User: The target is the integration host factor-like helix-two turn-helix domain-containing protein from Micrococcaceae.

Target sequence: MALRELTQTERDTARQKALAARAERAEVKKGFGAGTLSFQQVLAAADSSEAVARLKTLELLESLPGVGRVTATRILEELHVSINRRLGGLGVKQRRALVARLAELG

Starting nanobody, numbered sequentially along the chain: EVQLVESGGGLVQPGRSLTLSCAASGFTISGIFMGWYRQAPGKQRELVAAIFGSVKIYADSVKGRFTISRDNAKNSIYLQMNSLRPEDTALYYCAAEKSSLVTVTPYWGQGTQVTVSS

This is the structural model for those sequences.
């Protein structure tokens, strides 16, 4: 329930922000999956961009060739990271564990 | 051969602006994580700004003052530096950061000096 209706300008701004956020997340997943963006670079982007910070870790892992939902879930379970955890919510220890685990894939 | 050539540095008064340019050759910058770093004497090299696709990253100290951009047709990145302060004085490096899944191999230019002084 909204107490007041959004103005046209407010609706346009929200739509542009949502579109930009989706584009940023898509570009990050594409770069990571193609090997042109490392996990550390993804984390740097997440630290600077709210849109990237909200990308689910599971979705990022699924961007990798040969890593589907089952494998991505298994990786997160091994590291005690919730399947719903967004990149911005990864603690220092979890970031380090993911770096180490991803090094085993490559 | 990969080369990055920075230009646009100089001596400016506080509050003024500079635009740094970095022309890349030997590779196409589209799809590459590109960045500007700086190093003041006696300090570690630090990230100033980076760009990947539409994603832009800024150090907290430069947010709102500096803008990174890319021109794929000129195979170049730029750093617009506004409201310059003495603490922005440093050697500024362009970097192309080639990556694997968990490693980053930076390729550096030779740097361009920015000095902000009265």
């Amino acid at each position: 329930m909204a107490l007041r209706e959004l103005t046209q300008t407010e609706r346009d701004t929200a739509r542009q922000k949502a579109l930009a956020a989706r584009a940023e997340r898509a570009e990050v997943k594409k770069g990571f999956g193609a090997g042109t963006l490392s996990f550390q670079q993804v984390l740097a982007a997440a630290d600077s961009s709210e849109a990237v910070a909200r990308l689910k870790t599971l979705e990022l892992l699924e961007s990798l060739p040969g890593v589907g939902r089952v494998t991505a879930t298994r990786i997160l379970e091994e590291l005690h990271v919730s399947i719903n955890r967004r990149l911005g919510g990864l603690g220092v220890k979890q970031r380090r564990a993911l770096v180490a685990r991803l090094a085993e894939l490559g | 051969e990969v080369q990055l050539v920075e230009s646009g540095g100089g001596l400016v008064q506080p509050g003024r602006s500079l635009t740094l340019s970095c022309a890349a050759s030997g590779f196409t910058i589209s799809g590459i994580f590109m960045g500007w770093y700086r190093q003041a004497p006696g300090k570690q090299r630090e990230l100033v700004a980076a760009i990947f696709g539409s994603v832009k990253i800024y150090a907290d100290s430069v947010k709102g003052r500096f803008t990174i951009s890319r021109d794929n047709a000129k195979n170049s990145i730029y750093l617009q530096m506004n409201s310059l302060r003495p603490e922005d004085t440093a050697l500024y490096y362009c970097a192309a950061e080639k990556s694997s899944l968990v490693t980053v191999t930076p390729y550096w230019g030779q740097g361009t000096q920015v000095t902000v002084s009265s």

Expert: All structures and binding effects here come from computation, not measurement.

User: What do S54D and I57Q do in CDR2? Ser54 hydrogen-bonds to target Glu27, and Ile57 rests against target Ala44, Ala45 and Ser48.

Expert: This variant is a far poorer predicted binder, so the starting nanobody remains the working design. No reliable pose emerges. Aspartate may repel target Glu27, and glutamine may suit the alanine patch poorly.

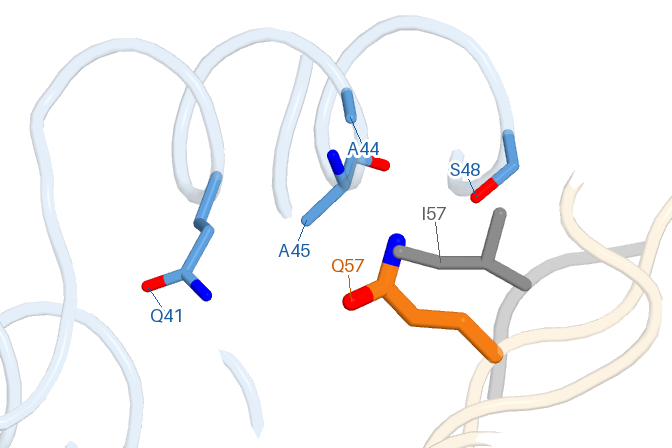
I57Q beside target Ala44, Ala45 and Ser48, with the old side chain gray, the new one orange and target residues blue. Dashes in these pictures mark polar contacts in a single prediction; only those that persist from model to model count as bonds in the text.

User: What about S100G and L101D in CDR3? Ser100 grazes target Ser38, while Leu101 nestles among target Phe32, Leu64 and Leu102 and shares a backbone hydrogen bond with Phe39.

Expert: The pair is computed to be favorable and enters the working design. Gly100 forms backbone hydrogen bonds with target Gly35 and Thr36. Asp101 only brushes Gly35, and binder Ser99 loses its hold on target Leu37, Ser38 and Gln41. Glycine's flexibility may allow a loop arrangement that offsets the lost hydrophobic contacts.

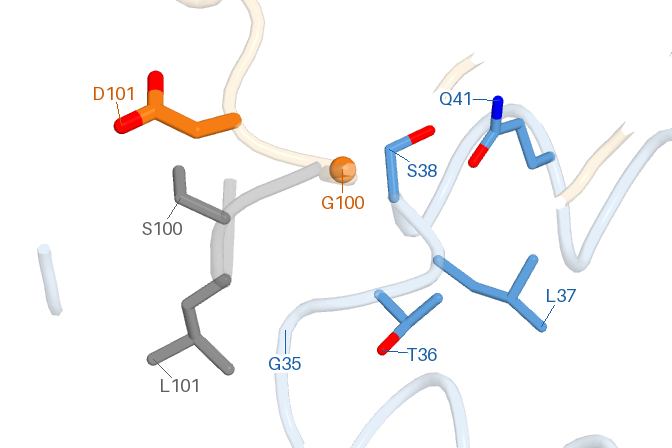
S100G and L101D near target Gly35 and Thr36, with the old binder laid onto the new pose.

User: And K56L with S99A? Lys56 lightly touches target Ser48, and Ser99 now skims target Gly35 and Thr36.

Expert: Together they are computed to be strongly unfavorable and are dropped. Leu56 stays peripheral and Ala99 meets target Thr36, but binder Gly100 loses its bond to Thr36, and binder Val55 leaves target Val52. Those losses may explain the decline.

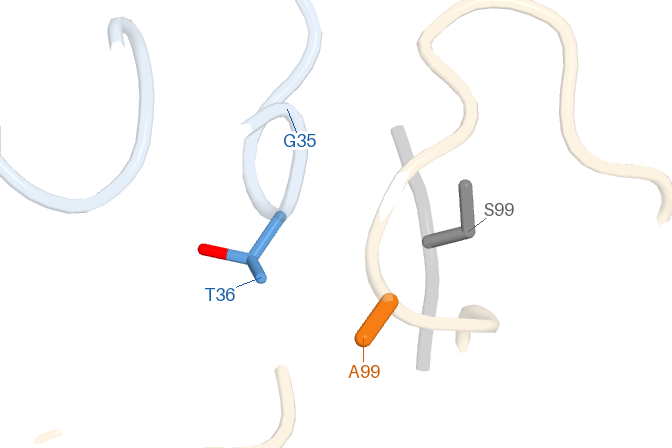
S99A beside target Gly35 and Thr36.

User: Suppose S99A comes with D101L instead? Both old residues have only glancing contact with the target loop around Gly35.

Expert: That gives a better predicted binder and a new working design. Leu101 regains target Phe32, Leu64, Leu102 and the Phe39 backbone, while Ala99 lies against target Thr36, Leu37 and Ser38. Binder Val102 picks up target Val99 and Leu102, although Gly100 gives up its backbone bonds. Burying hydrophobic surface again probably helps, and alanine may suit this loop arrangement better.

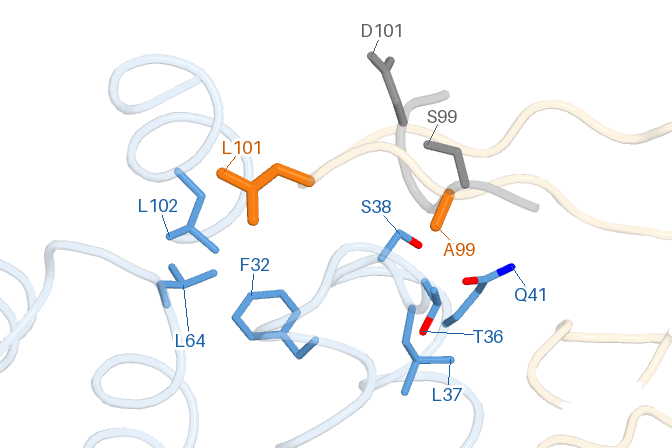
D101L and S99A near target Phe32, Leu37, Leu64 and Leu102, with the old binder laid onto the new pose.

User: How do S54G and I57G fare? Ser54 still bonds to target Glu27, and Ile57 covers target Ala44, Ala45 and Ser48.

Expert: The result is a much poorer predicted binder and is set aside. The nanobody docks differently, with the Gly54 backbone bonding to target Asp47 and Gly57 grazing target Val92. Removing both side chains likely costs packing and loosens CDR2.

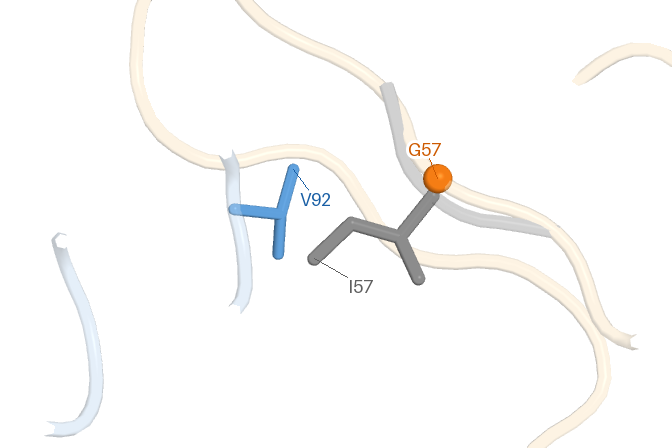
I57G near target Val92, with the old binder laid onto the new pose.

User: What happens with E97S and T103N? Glu97 now bonds through its backbone to target Gln41, and Thr103 brushes target Ser38 and Gln40.

Expert: These changes are computed to be unfavorable, and neither is kept. Ser97 bonds to Gln41 through its side chain instead, and Asn103 grazes only Ser38. The altered bond geometry may matter, but the contacts offer little explanation.

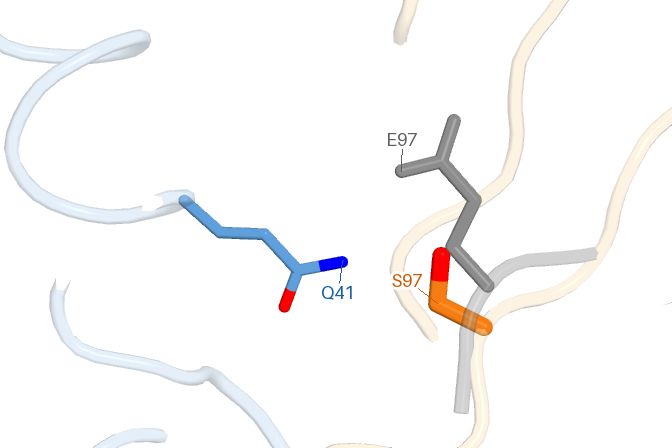
E97S beside target Gln41.

User: In CDR1, Gly31 skims target Thr36, and Phe33 leans on target Leu37 and Gln41. What do G31L and F33I do?

Expert: They make a far poorer predicted binder with no dependable pose, so the working design stands. Branched isoleucine may not replace the flat ring, or leucine may crowd the target loop.

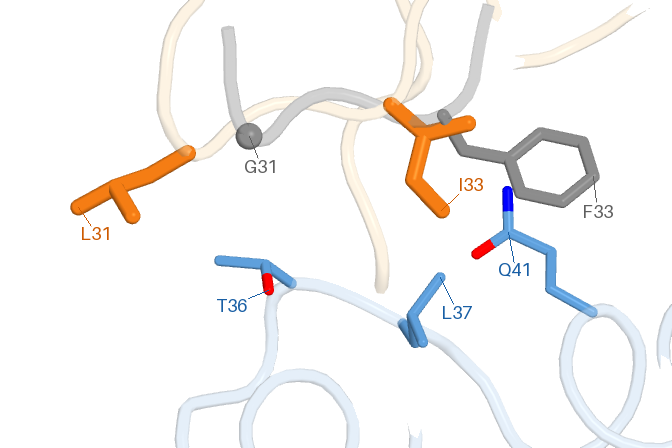
G31L and F33I near target Thr36, Leu37 and Gln41.

User: And F33Y with F52D? Both phenylalanines contact target Leu37, with Phe33 also reaching target Gln41 and Phe52 target Gly31.

Expert: This pairing is computed to be highly unfavorable and is discarded. The nanobody cannot be placed with confidence. A charge against Leu37 is plausibly costly, though the hydroxyl on Tyr33 could contribute.

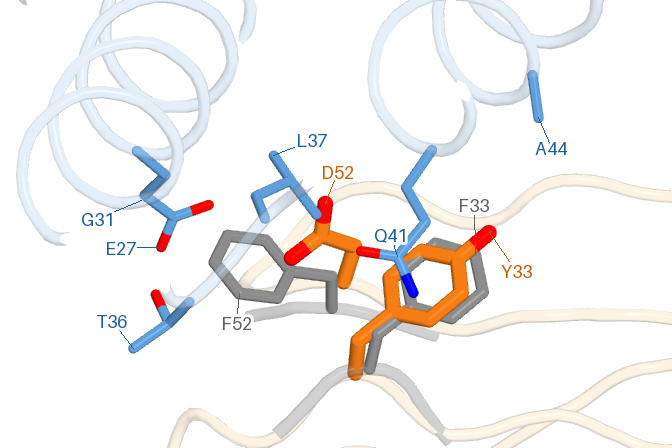
F33Y and F52D, laid onto the earlier pose, near target Gly31, Leu37 and Gln41.

User: What about F52Y and P106Y? Phe52 sits on target Gly31 and Leu37, while Pro106 in CDR3 has no lasting target contact.

Expert: The variant is a better predicted binder and becomes the working design. Tyr52 preserves the ring's contacts and adds packing and a hydrogen bond with target Thr36. Tyr106 makes no consistent contact, so Tyr52 offers the likelier explanation, although the two changes are not separated.

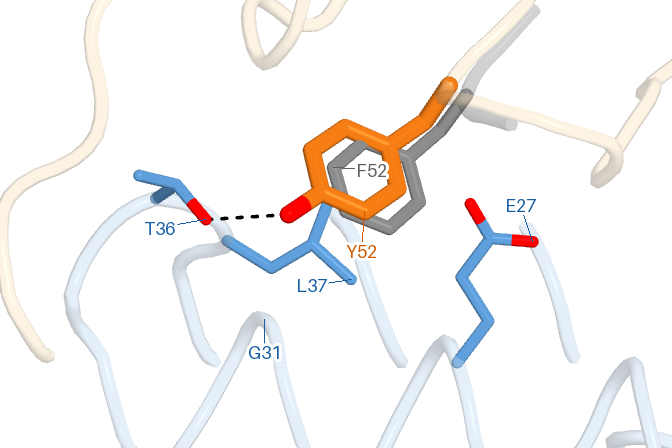
F52Y among target Glu27, Gly31, Thr36 and Leu37.

User: How about I32T and K56L? Ile32 has no persistent target contact, and Lys56 just reaches target Ser48.

Expert: Predicted binding is essentially unchanged, and the working design stays. Thr32 and Leu56 engage the target as little as their predecessors, which probably explains the tolerance.

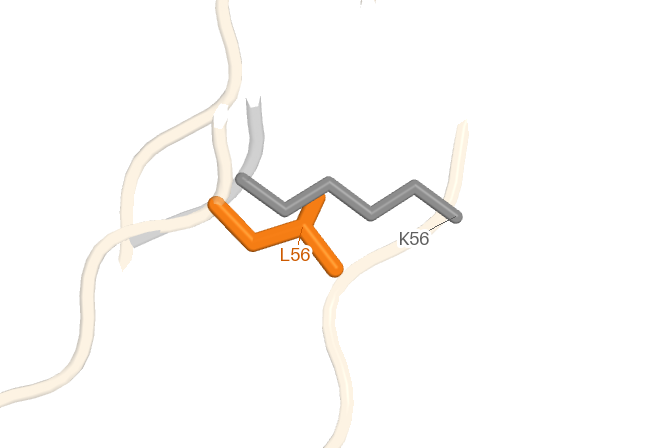
K56L, with no target residue close enough to draw.

User: What follows from A99T and V102L? Ala99 fits against target Thr36, Leu37 and Ser38. Val102 contacts target Val99, Leu102 and Ala103, and its backbone bonds to Gln40.

Expert: The combination is computed to be strongly unfavorable and is not adopted. Yet Thr99 adds hydrogen bonds to the target loop's backbone, and binder Leu102 adds contact with target Phe39. Binder Glu97 switches from backbone to side-chain bonding with target Gln41. The contacts do not explain the drop, though larger residues may strain a snug fit.

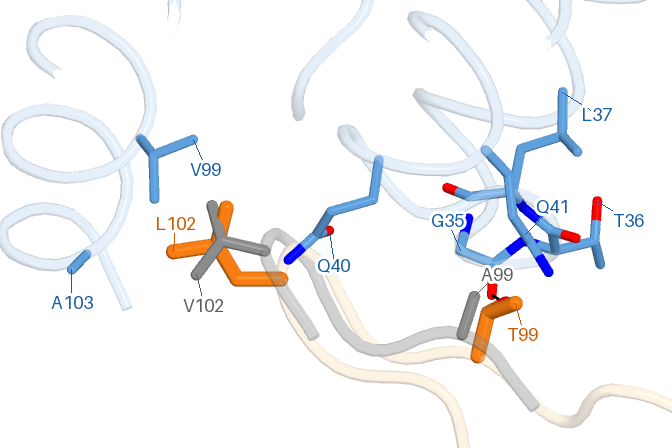
A99T and V102L near target Thr36, Leu37, Val99 and Ala103.

User: And K56L with A99Q? Lys56 grazes target Ser48, and Ala99 lies along target Thr36 to Ser38.

Expert: This is a much poorer predicted binder, without a trustworthy pose, and it is dropped. Since K56L is tolerated alongside I32T, the likelier cause is glutamine crowding the target loop.

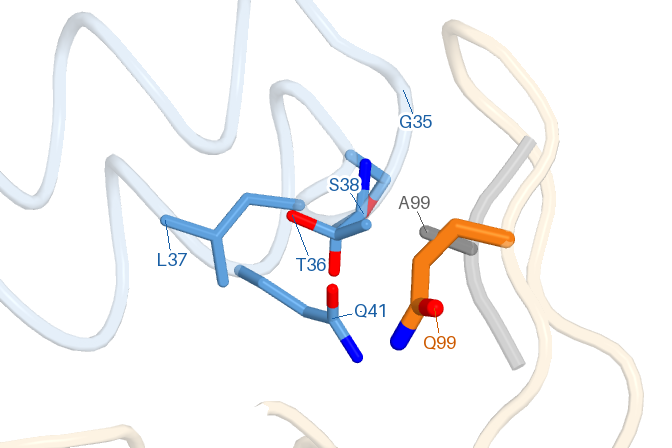
A99Q beside target Thr36, Leu37 and Ser38.

User: What do G31K and S54N do? Binder Gly31 brushes target Thr36, and Ser54 bonds to target Glu27 through both backbone and side chain.

Expert: They are computed to be about neutral and are not carried forward. Lys31 remains marginal. Asn54 trades the hydrogen bonds for packing against target Glu24 and Glu27, while binder Tyr52 and Val55 also settle against Glu27, perhaps compensating.

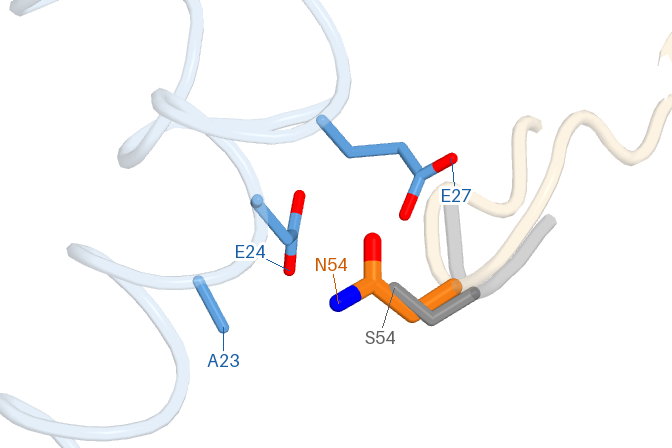
S54N near target Ala23, Glu24 and Glu27.

User: What about E97Q and T103L? The Glu97 backbone bonds to target Gln41, and Thr103 skims target Ser38 and Gln40.

Expert: A far poorer predicted binder results, leaving the working design in place. Gln97 bonds to Gln41 by its side chain, Leu103 grazes Ser38, and binder Val102 loses its backbone bond to Gln40. Either change may shift CDR3 out of position.

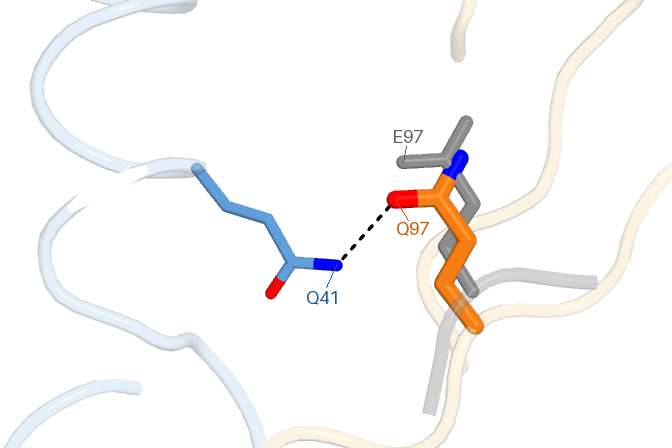
E97Q beside target Gln41.

User: And I57Q with T103H? Ile57 spans target Ala44, Ala45 and Ser48, while Thr103 lightly meets target Ser38 and Gln40.

Expert: The pair is computed to be very unfavorable and is left out. His103 keeps the light contacts, but Gln57 holds only Ser48. Binder Tyr58 loses its bond to Ser48, Tyr52 leaves target Gly31, and Leu101 leaves target Leu102. Uncovering the alanines may loosen the wider interface.

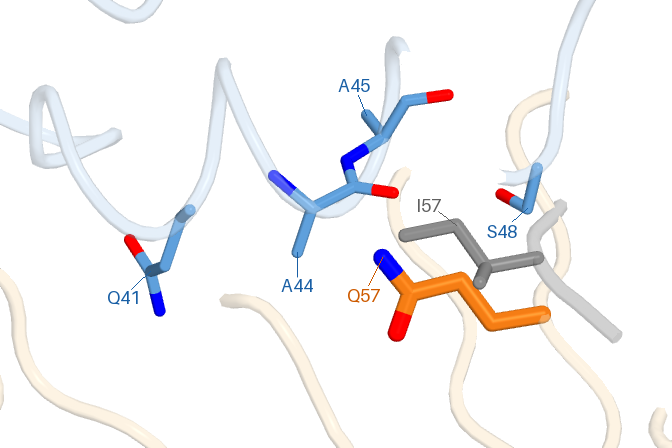
I57Q near target Gln41, Ala44, Ala45 and Ser48.

User: How do F33L and S54D fare? Phe33 rests on target Leu37 and Gln41, and Ser54 bonds to target Glu27.

Expert: They yield a much poorer predicted binder, which is not kept. Both positions find other partners, with Leu33 against target Arg15 and Asp54 in a salt bridge with target Arg22. Losing the ring, placing an acid near Glu27, or both may disfavor the original site.

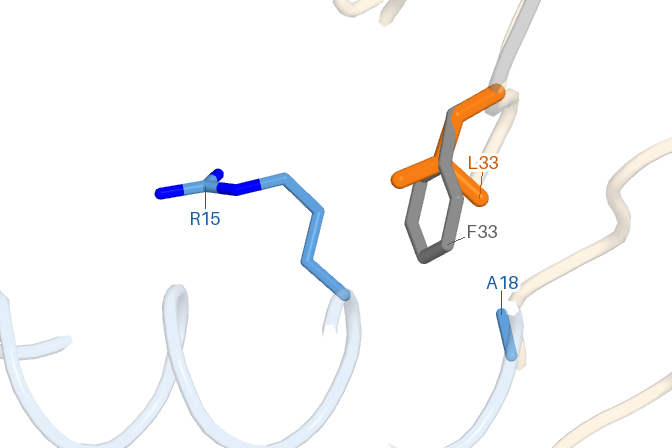
F33L near target Arg15 and Ala18, with the old binder laid onto the new pose.

User: What about T103A and V104L? Thr103 brushes target Ser38 and Gln40, and Val104 leans on target Gln41.

Expert: These are computed to be strongly unfavorable and are dropped. Ala103 retains the faint contacts, and Leu104 reaches Ser38 as well as Gln41. The contacts give no clear reason, but replacing two beta-branched residues may alter the loop's shape.

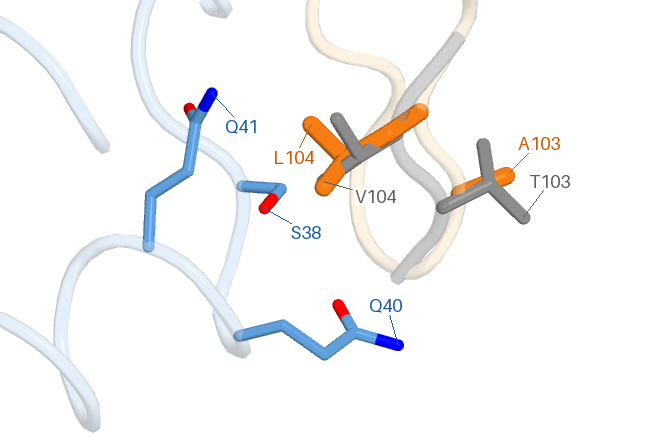
T103A and V104L beside target Ser38, Gln40 and Gln41.

User: Which design is best overall?

Expert: The working design carrying F52Y, S99A, S100G and P106Y is a far better predicted binder than the start, with a confidently modelled interface.

Its sequence: EVQLVESGGGLVQPGRSLTLSCAASGFTISGIFMGWYRQAPGKQRELVAAIYGSVKIYADSVKGRFTISRDNAKNSIYLQMNSLRPEDTALYYCAAEKAGLVTVTYYWGQGTQVTVSS

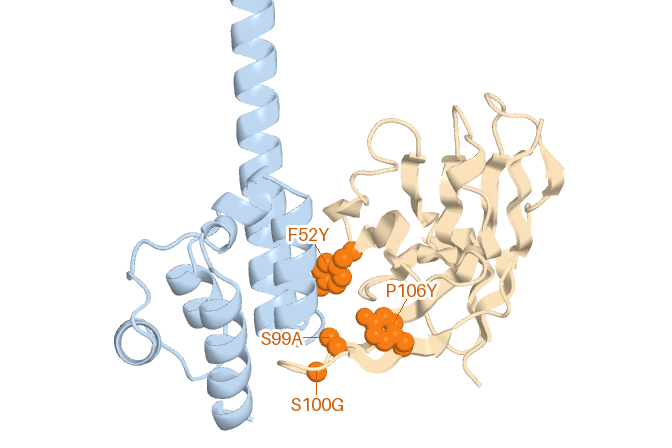
The final complex, with the target pale blue, the binder pale orange and side chains that differ from the start as orange spheres.

User: What does this target want from a binder?

Expert: Because the changes come in pairs, preferences at single positions are inferences. The predictions favor aromatic rings around target Leu37, supplied by binder Phe33 and Tyr52, whose hydroxyl reaches target Thr36. In CDR2 they also favor hydrophobic Ile57 over target Ala44 and Ala45, and neutral, polar serine or asparagine at 54 beside target Glu27.

In CDR3 they favor small Ala99 and Gly100, together with Leu101 against target Phe32, Leu64 and Leu102, and Val102 against target Val99 and Ala103. Binder Glu97, Thr103 and Val104 are best retained near target Gln40 and Gln41.

The predictions disfavor variants with an acid at binder position 52 or 54, a replacement for Phe33, glutamine or glycine at 57, or extra bulk at 99, 102 or 104, even when that bulk adds contacts.